# Side-chain choices for a nanobody against a halobacterial output domain

The site on this halobacterial output domain-containing protein, from Natrialbaceae, posed a mixed chemical problem. Nonpolar side chains from helix and strand lay beside arginines, histidines and serines, and a strand edge offered backbone hydrogen bonds. A binder had to cover the greasy surface while accommodating the polar groups around it.

Target sequence: MPSTSDPSDRRYEATFDPDDDSASEAVLEAVGAAADVDPIELEPLYAVIDPDALDALCTHARRTDGNRSHSLRFSYGGFDVDVRTDGRIRVSDPSISGAVAGD

Starting nanobody (VHH) sequence: DVQLVESGGGLVQPGGSLRLSCAASGFTFSLASMGWFRQAPGKEREFIGAINGGGEVEWYAYSEKGRFTISRDNSKNTLYLQMNSLRPEDTAVYYCAANLGGGFFSGDFNYWGQGTLVTVSS

All structures and effects on binding were computed, and none was tested by experiment. Residues are numbered sequentially along each chain, not by an antibody scheme.

In the starting model, binder Glu58, Tyr60 and Tyr62 paired backbone to backbone with target Arg73, Ser71 and Ser69, while CDR3 rested against a target helix.

## Asparagine in place of Trp59

The mutant with asparagine in place of Trp59, in CDR2, ranked lower than the parent sequence, the best design so far. The tryptophan had packed against target Leu57, Ala61, His70, Leu72 and Thr85. Asparagine gave no reliable pose, probably because a small amide could not cover that patch.

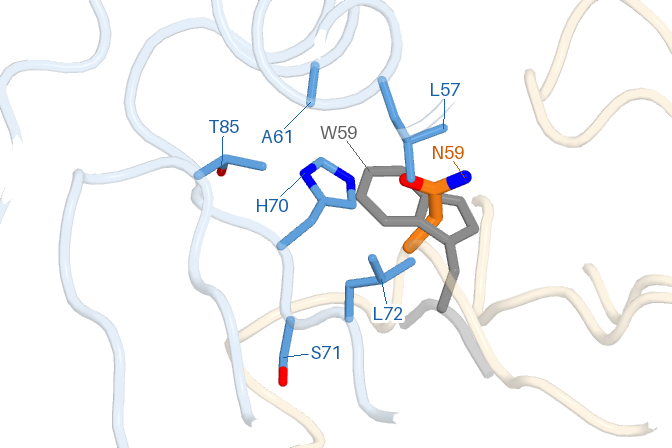
Asparagine (orange) in place of binder Trp59 (gray), laid onto the parent's pose, with target residues including Leu57, His70 and Leu72 in blue. These views use one predicted model apiece and draw its polar contacts as dashes; the text follows the consensus of the predictions, so the two can differ.

## Phenylalanine in place of Trp59

Phenylalanine in place of Trp59 was inferior by the score, and the model could not place the binder with confidence. Aromatic character alone seemed insufficient: a single ring may not span from target Leu57 to Thr85 as the indole had.

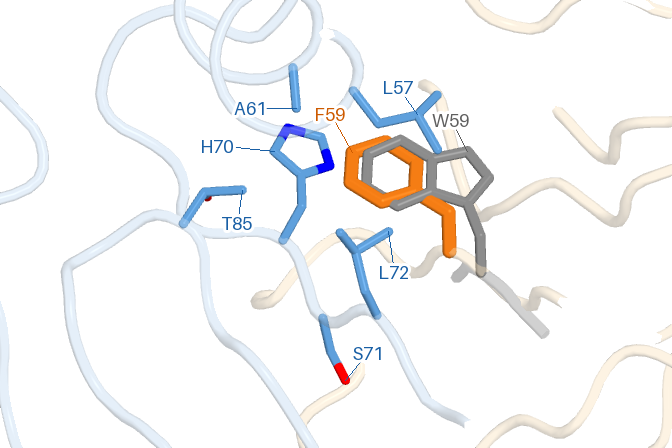
Phenylalanine in place of binder Trp59, among target Leu57, His70, Leu72 and Thr85.

## Tyrosine in place of Phe104

With tyrosine in place of Phe104, in CDR3, the nanobody was less likely to bind, by the model. Phenylalanine had leaned on target Leu57, whereas the mutant had no dependable pose. The added hydroxyl may have been costly beside a nonpolar surface.

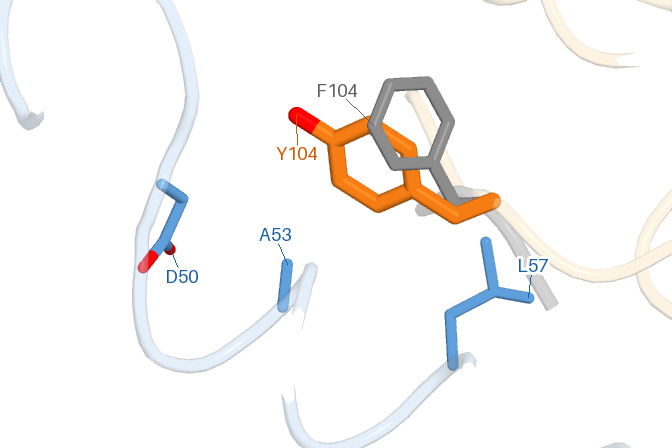
Tyrosine in place of binder Phe104, with target Asp50, Ala53 and Leu57.

## Alanine in place of Val57

Alanine in place of Val57, in CDR2, was expected to give a weaker binder. Valine had contacted target Ile49, which a lone methyl group would reach less easily, and no convincing complex emerged.

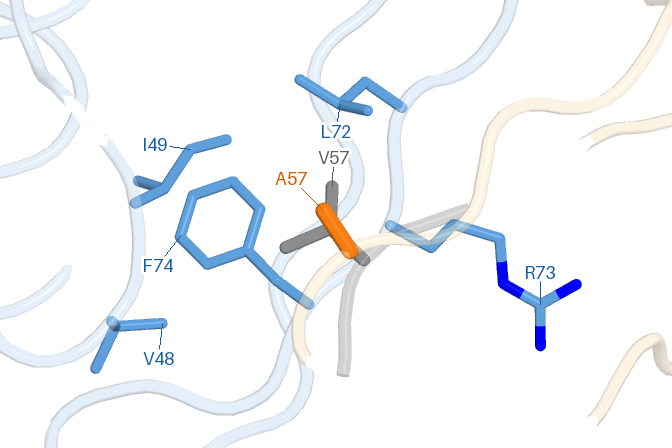
Alanine in place of binder Val57, near target Ile49, Leu72 and Phe74.

## Tryptophan in place of Glu58

Tryptophan in place of Glu58, also in CDR2, ranked lower and left the pose uncertain. Glutamate's hydrogen bond to target Arg73 ran through the backbone, so that contact alone did not explain a side-chain preference.

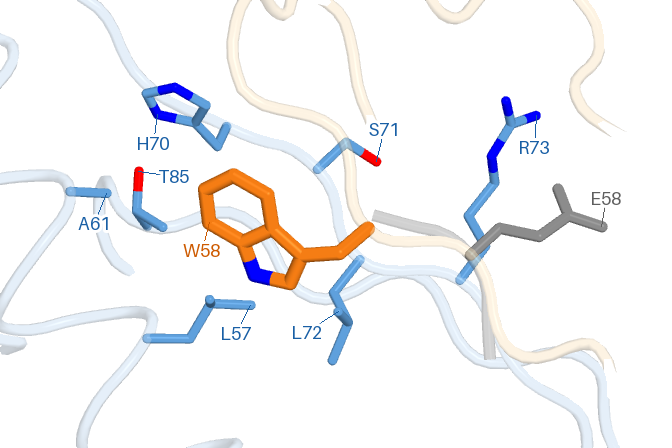
Tryptophan in place of binder Glu58, laid onto the parent's pose beside target Ser71, Leu72 and Arg73.

## Leucine in place of Glu58

The mutant carrying leucine in place of Glu58 was inferior by the score. It too lacked a trustworthy pose, suggesting that tryptophan's bulk had not been the whole problem. Both changes removed a negative charge that may have complemented target Arg73.

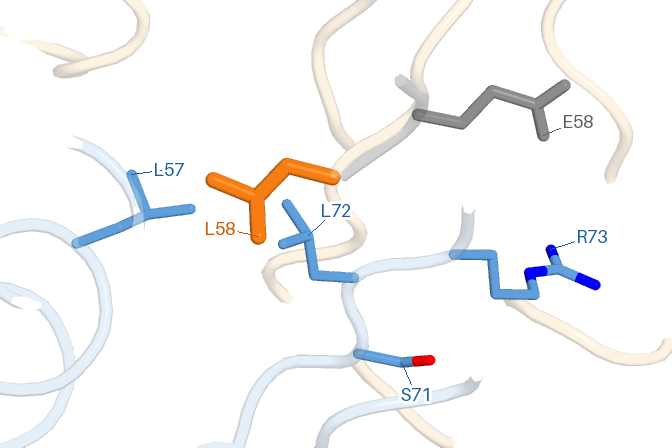
Leucine in place of binder Glu58, overlaid on the parent's pose near target Ser71 and Arg73.

## Tyrosine in place of Val57

Tyrosine in place of Val57 made binding less likely, by the model. Valine's contact with target Ile49 gave way to an unresolved pose. Taken with the alanine result, this suggested a preference for a medium-sized nonpolar side chain.

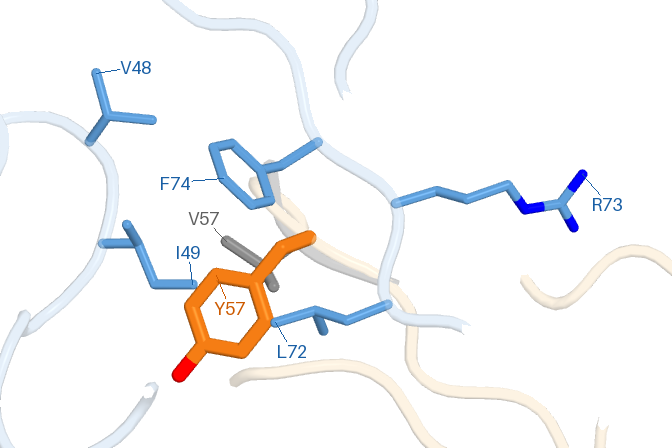
Tyrosine in place of binder Val57, with target Val48, Ile49 and Phe74.

## Asparagine in place of Glu56

Asparagine in place of Glu56, in CDR2, ranked far higher, and this mutant became the parent sequence. Glutamate had only grazed target Val48, Arg73, Phe74 and Ser75, and asparagine remained just as peripheral. Elsewhere, binder Trp59 gained packing against target Ser71.

These small contact differences did not account for so large a gain. A shorter, neutral side chain may have been easier to accommodate at the rim, or asparagine may have favored a loop shape that positioned its neighbors well.

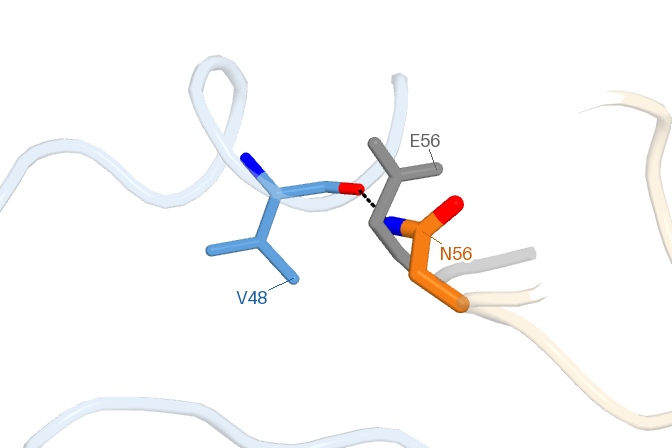
Asparagine in place of binder Glu56, beside target Val48.

## Tyrosine in place of Phe104, revisited

On the parent sequence containing Asn56, tyrosine in place of Phe104 ranked lower. Phenylalanine here reached target Leu57 and Leu72, but tyrosine kept only Leu57. The salt bridge from binder Glu46 to target Arg68 disappeared, as did the packing of binder Trp59 and Tyr62 against target Ser71 and Ser69, respectively. The hydroxyl may have shifted the whole interface.

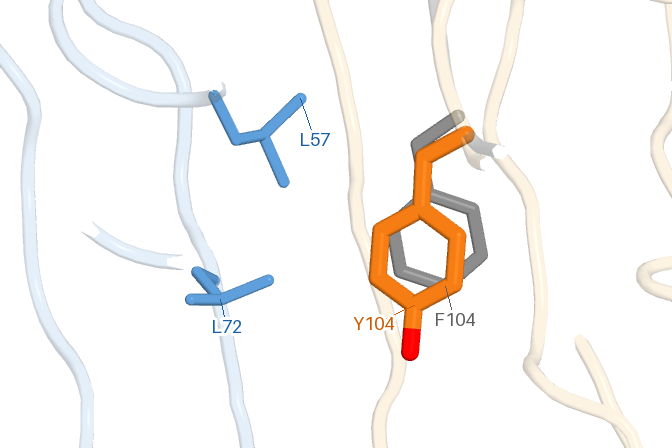
Tyrosine in place of binder Phe104, with target Leu57 and Leu72.

## Tyrosine in place of Val57, revisited

Tyrosine in place of Val57, now alongside Asn56, was expected to make a weaker binder. Both side chains lay against target Ile49, Leu72 and Phe74, so the contacts left the decline unexplained. The larger ring reached no new partner and may have fitted less comfortably.

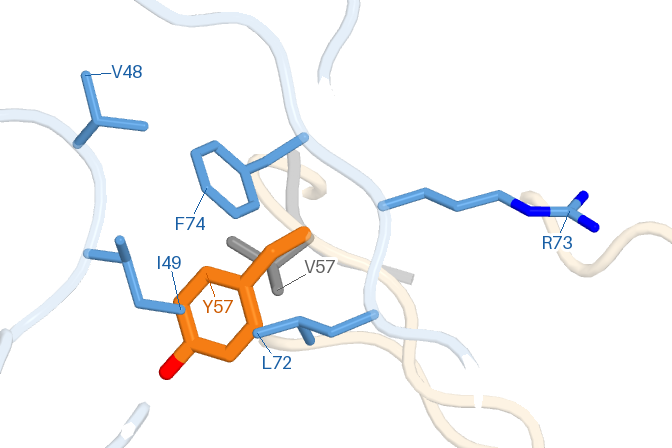
Tyrosine in place of binder Val57, beside target Ile49, Leu72 and Phe74.

## Leucine in place of Phe104

Leucine in place of Phe104 was superior by the score and was carried forward with Asn56. Leucine retained target Leu57 but gave up Leu72, while the binder's framework Ala61 gained contact with target His70. A smaller side chain that was still nonpolar may have let the neighboring surfaces settle together.

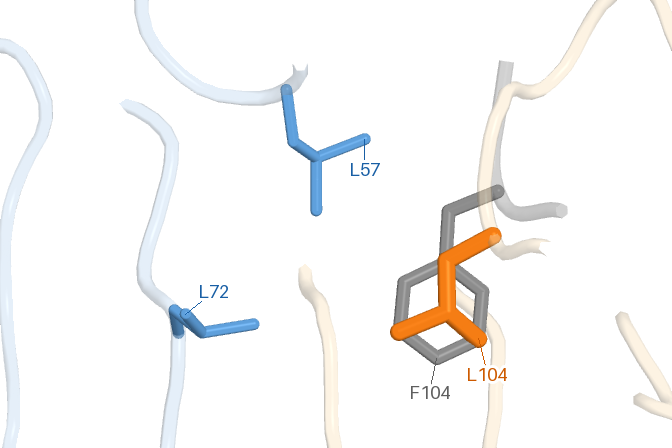
Leucine in place of binder Phe104, near target Leu57 and Leu72.

## Valine in place of Trp59

Valine in place of Trp59 ranked far lower than the new parent sequence. Tryptophan had stretched across target Leu57, Ala61, His70, Ser71, Leu72 and Thr85, and valine yielded no credible complex. Hydrophobicity without that reach was apparently inadequate.

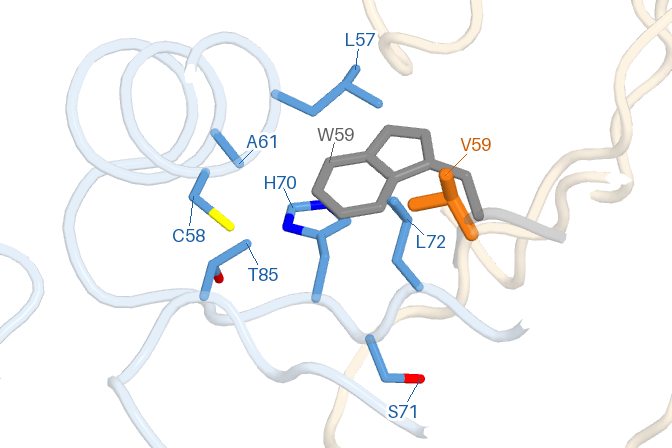
Valine in place of binder Trp59, among target Leu57, Ala61, His70 and Leu72.

## Arginine in place of Trp59

With arginine in place of Trp59, the mutant was far less likely to bind, by the model. Arginine hydrogen-bonded to target His70 and packed against it and Leu72, but lost tryptophan's other partners. Binder Phe47 gained contact with target His70 as binder Ala61 lost it. Binder Val57 also parted from target Leu72, and the salt bridge to target Arg68 broke. The new hydrogen bond probably could not repay the lost packing and the cost of putting a charge in a largely nonpolar patch.

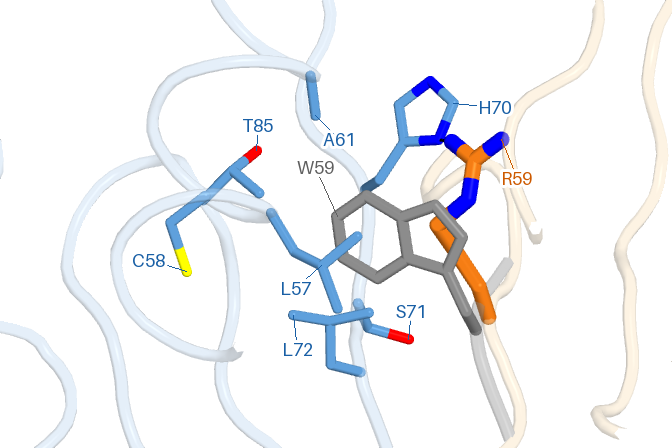
Arginine in place of binder Trp59, with target Leu57, His70 and Leu72.

## Serine in place of Trp59

Serine in place of Trp59 was far inferior by the score, with no well-defined pose. Its short polar side chain presumably left bare the surface between the target's helix and strands that the indole had covered.

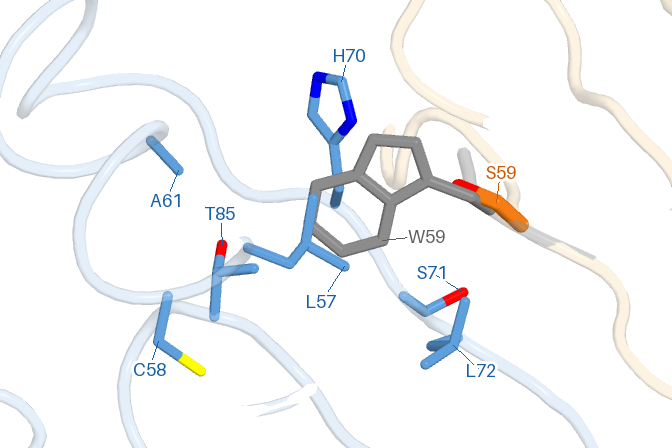
Serine in place of binder Trp59, near target Ala61, His70 and Thr85.

## Lysine in place of Leu104

Lysine in place of Leu104 was expected to produce a far weaker binder. Leucine had made a nonpolar contact with target Leu57, and the mutant could not be positioned reliably. As with tyrosine, a polar tip seemed poorly suited here.

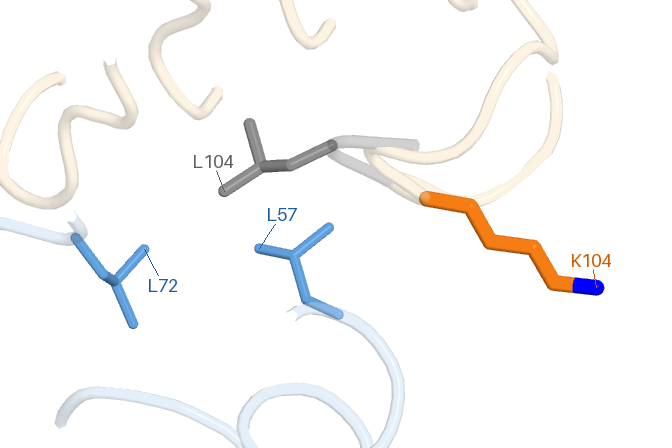
Lysine in place of binder Leu104, laid onto the parent's pose with target Leu57 and Leu72.

## Aspartate in place of Glu58

Aspartate in place of Glu58 ranked far lower. The parent's backbone pairing with target Arg73 gave way to an uncertain pose, although the charge was conserved. Glutamate's extra length may have mattered, or aspartate's low tendency to form strands may have disturbed the pairing.

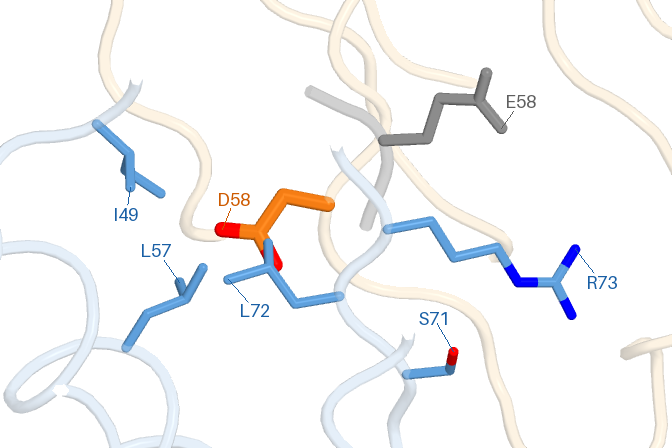
Aspartate in place of binder Glu58, overlaid on the parent's pose near target Ser71, Leu72 and Arg73.

## Isoleucine in place of Asn56

The mutant with isoleucine in place of Asn56 was far inferior by the score. Both residues merely brushed target Val48, Arg73, Phe74 and Ser75, so the contacts offered no explanation. Asparagine adopts turn conformations that are less accessible to glutamate and especially to branched isoleucine, which made loop shape a plausible cause.

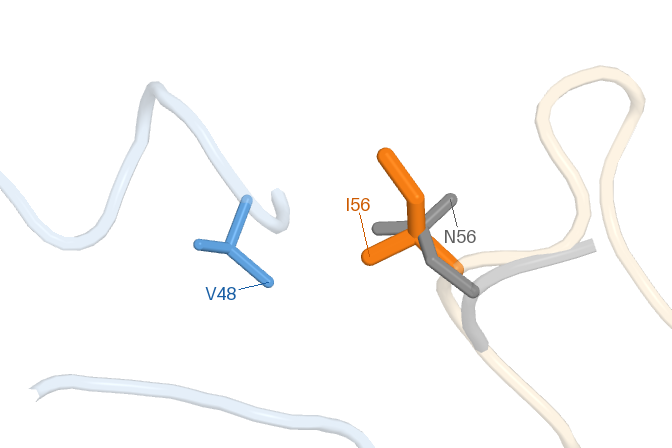
Isoleucine in place of binder Asn56, beside target Val48.

## Lysine in place of Glu58

Lysine in place of Glu58 left the nanobody far less likely to bind, by the model, and without a dependable pose. Glutamate had paired with the backbone of target Arg73, whose side chain might repel lysine. Charge could be only part of this position's preference, however, given the aspartate result.

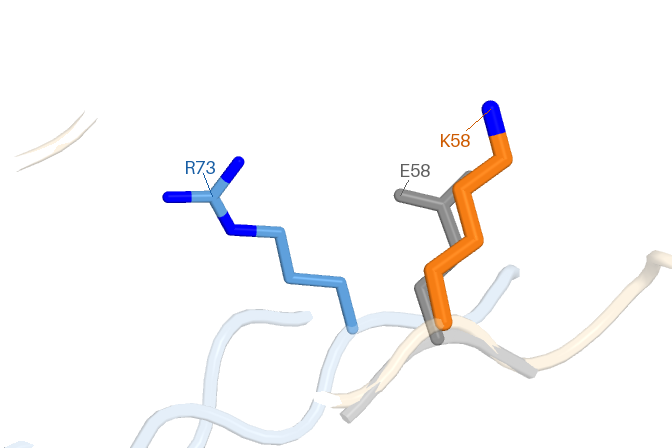
Lysine in place of binder Glu58, laid onto the parent's pose beside target Arg73.

## The resulting design and what the predictions favored

The best design carried asparagine in place of Glu56 and leucine in place of Phe104. It ranked far higher than the start, and its interface was predicted with moderate confidence.

Final sequence: DVQLVESGGGLVQPGGSLRLSCAASGFTFSLASMGWFRQAPGKEREFIGAINGGGNVEWYAYSEKGRFTISRDNSKNTLYLQMNSLRPEDTAVYYCAANLGGGLFSGDFNYWGQGTLVTVSS

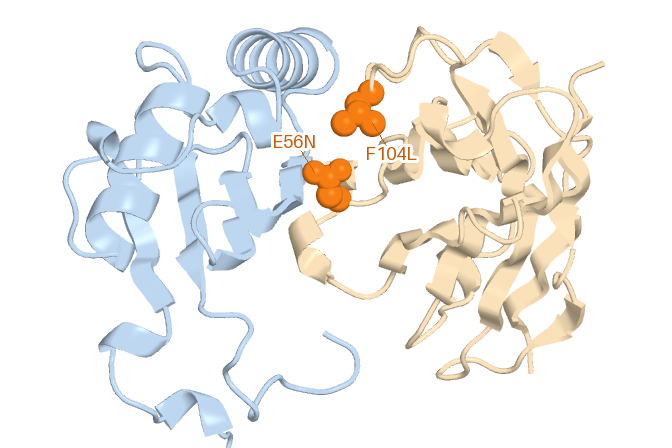
The whole final complex, with the target pale blue, the binder pale orange, and binder Asn56 and Leu104 as orange spheres.

In this model, binder Glu58 and Tyr60 paired with the backbone of target Arg73 and Ser71, and binder Phe105 covered target Ala56, Leu57 and His60. Binder Glu46 and Glu64 formed salt bridges with target Arg68 and Arg84, although Glu64 also lay near the like charge of target Asp86. The framework positions and Phe105 were never varied, so their preferences remained open.

The predictions favored a binder with tryptophan at 59 to bridge the target's helix and strands, flanked by compact nonpolar side chains: valine at 57 against target Ile49, and leucine at 104 against target Leu57. They also favored glutamate at 58, even over aspartate, and asparagine at 56, despite its light contact. They argued against smaller or charged replacements at 59, alanine or tyrosine at 57, polar tips at 104, and glutamate or isoleucine at 56.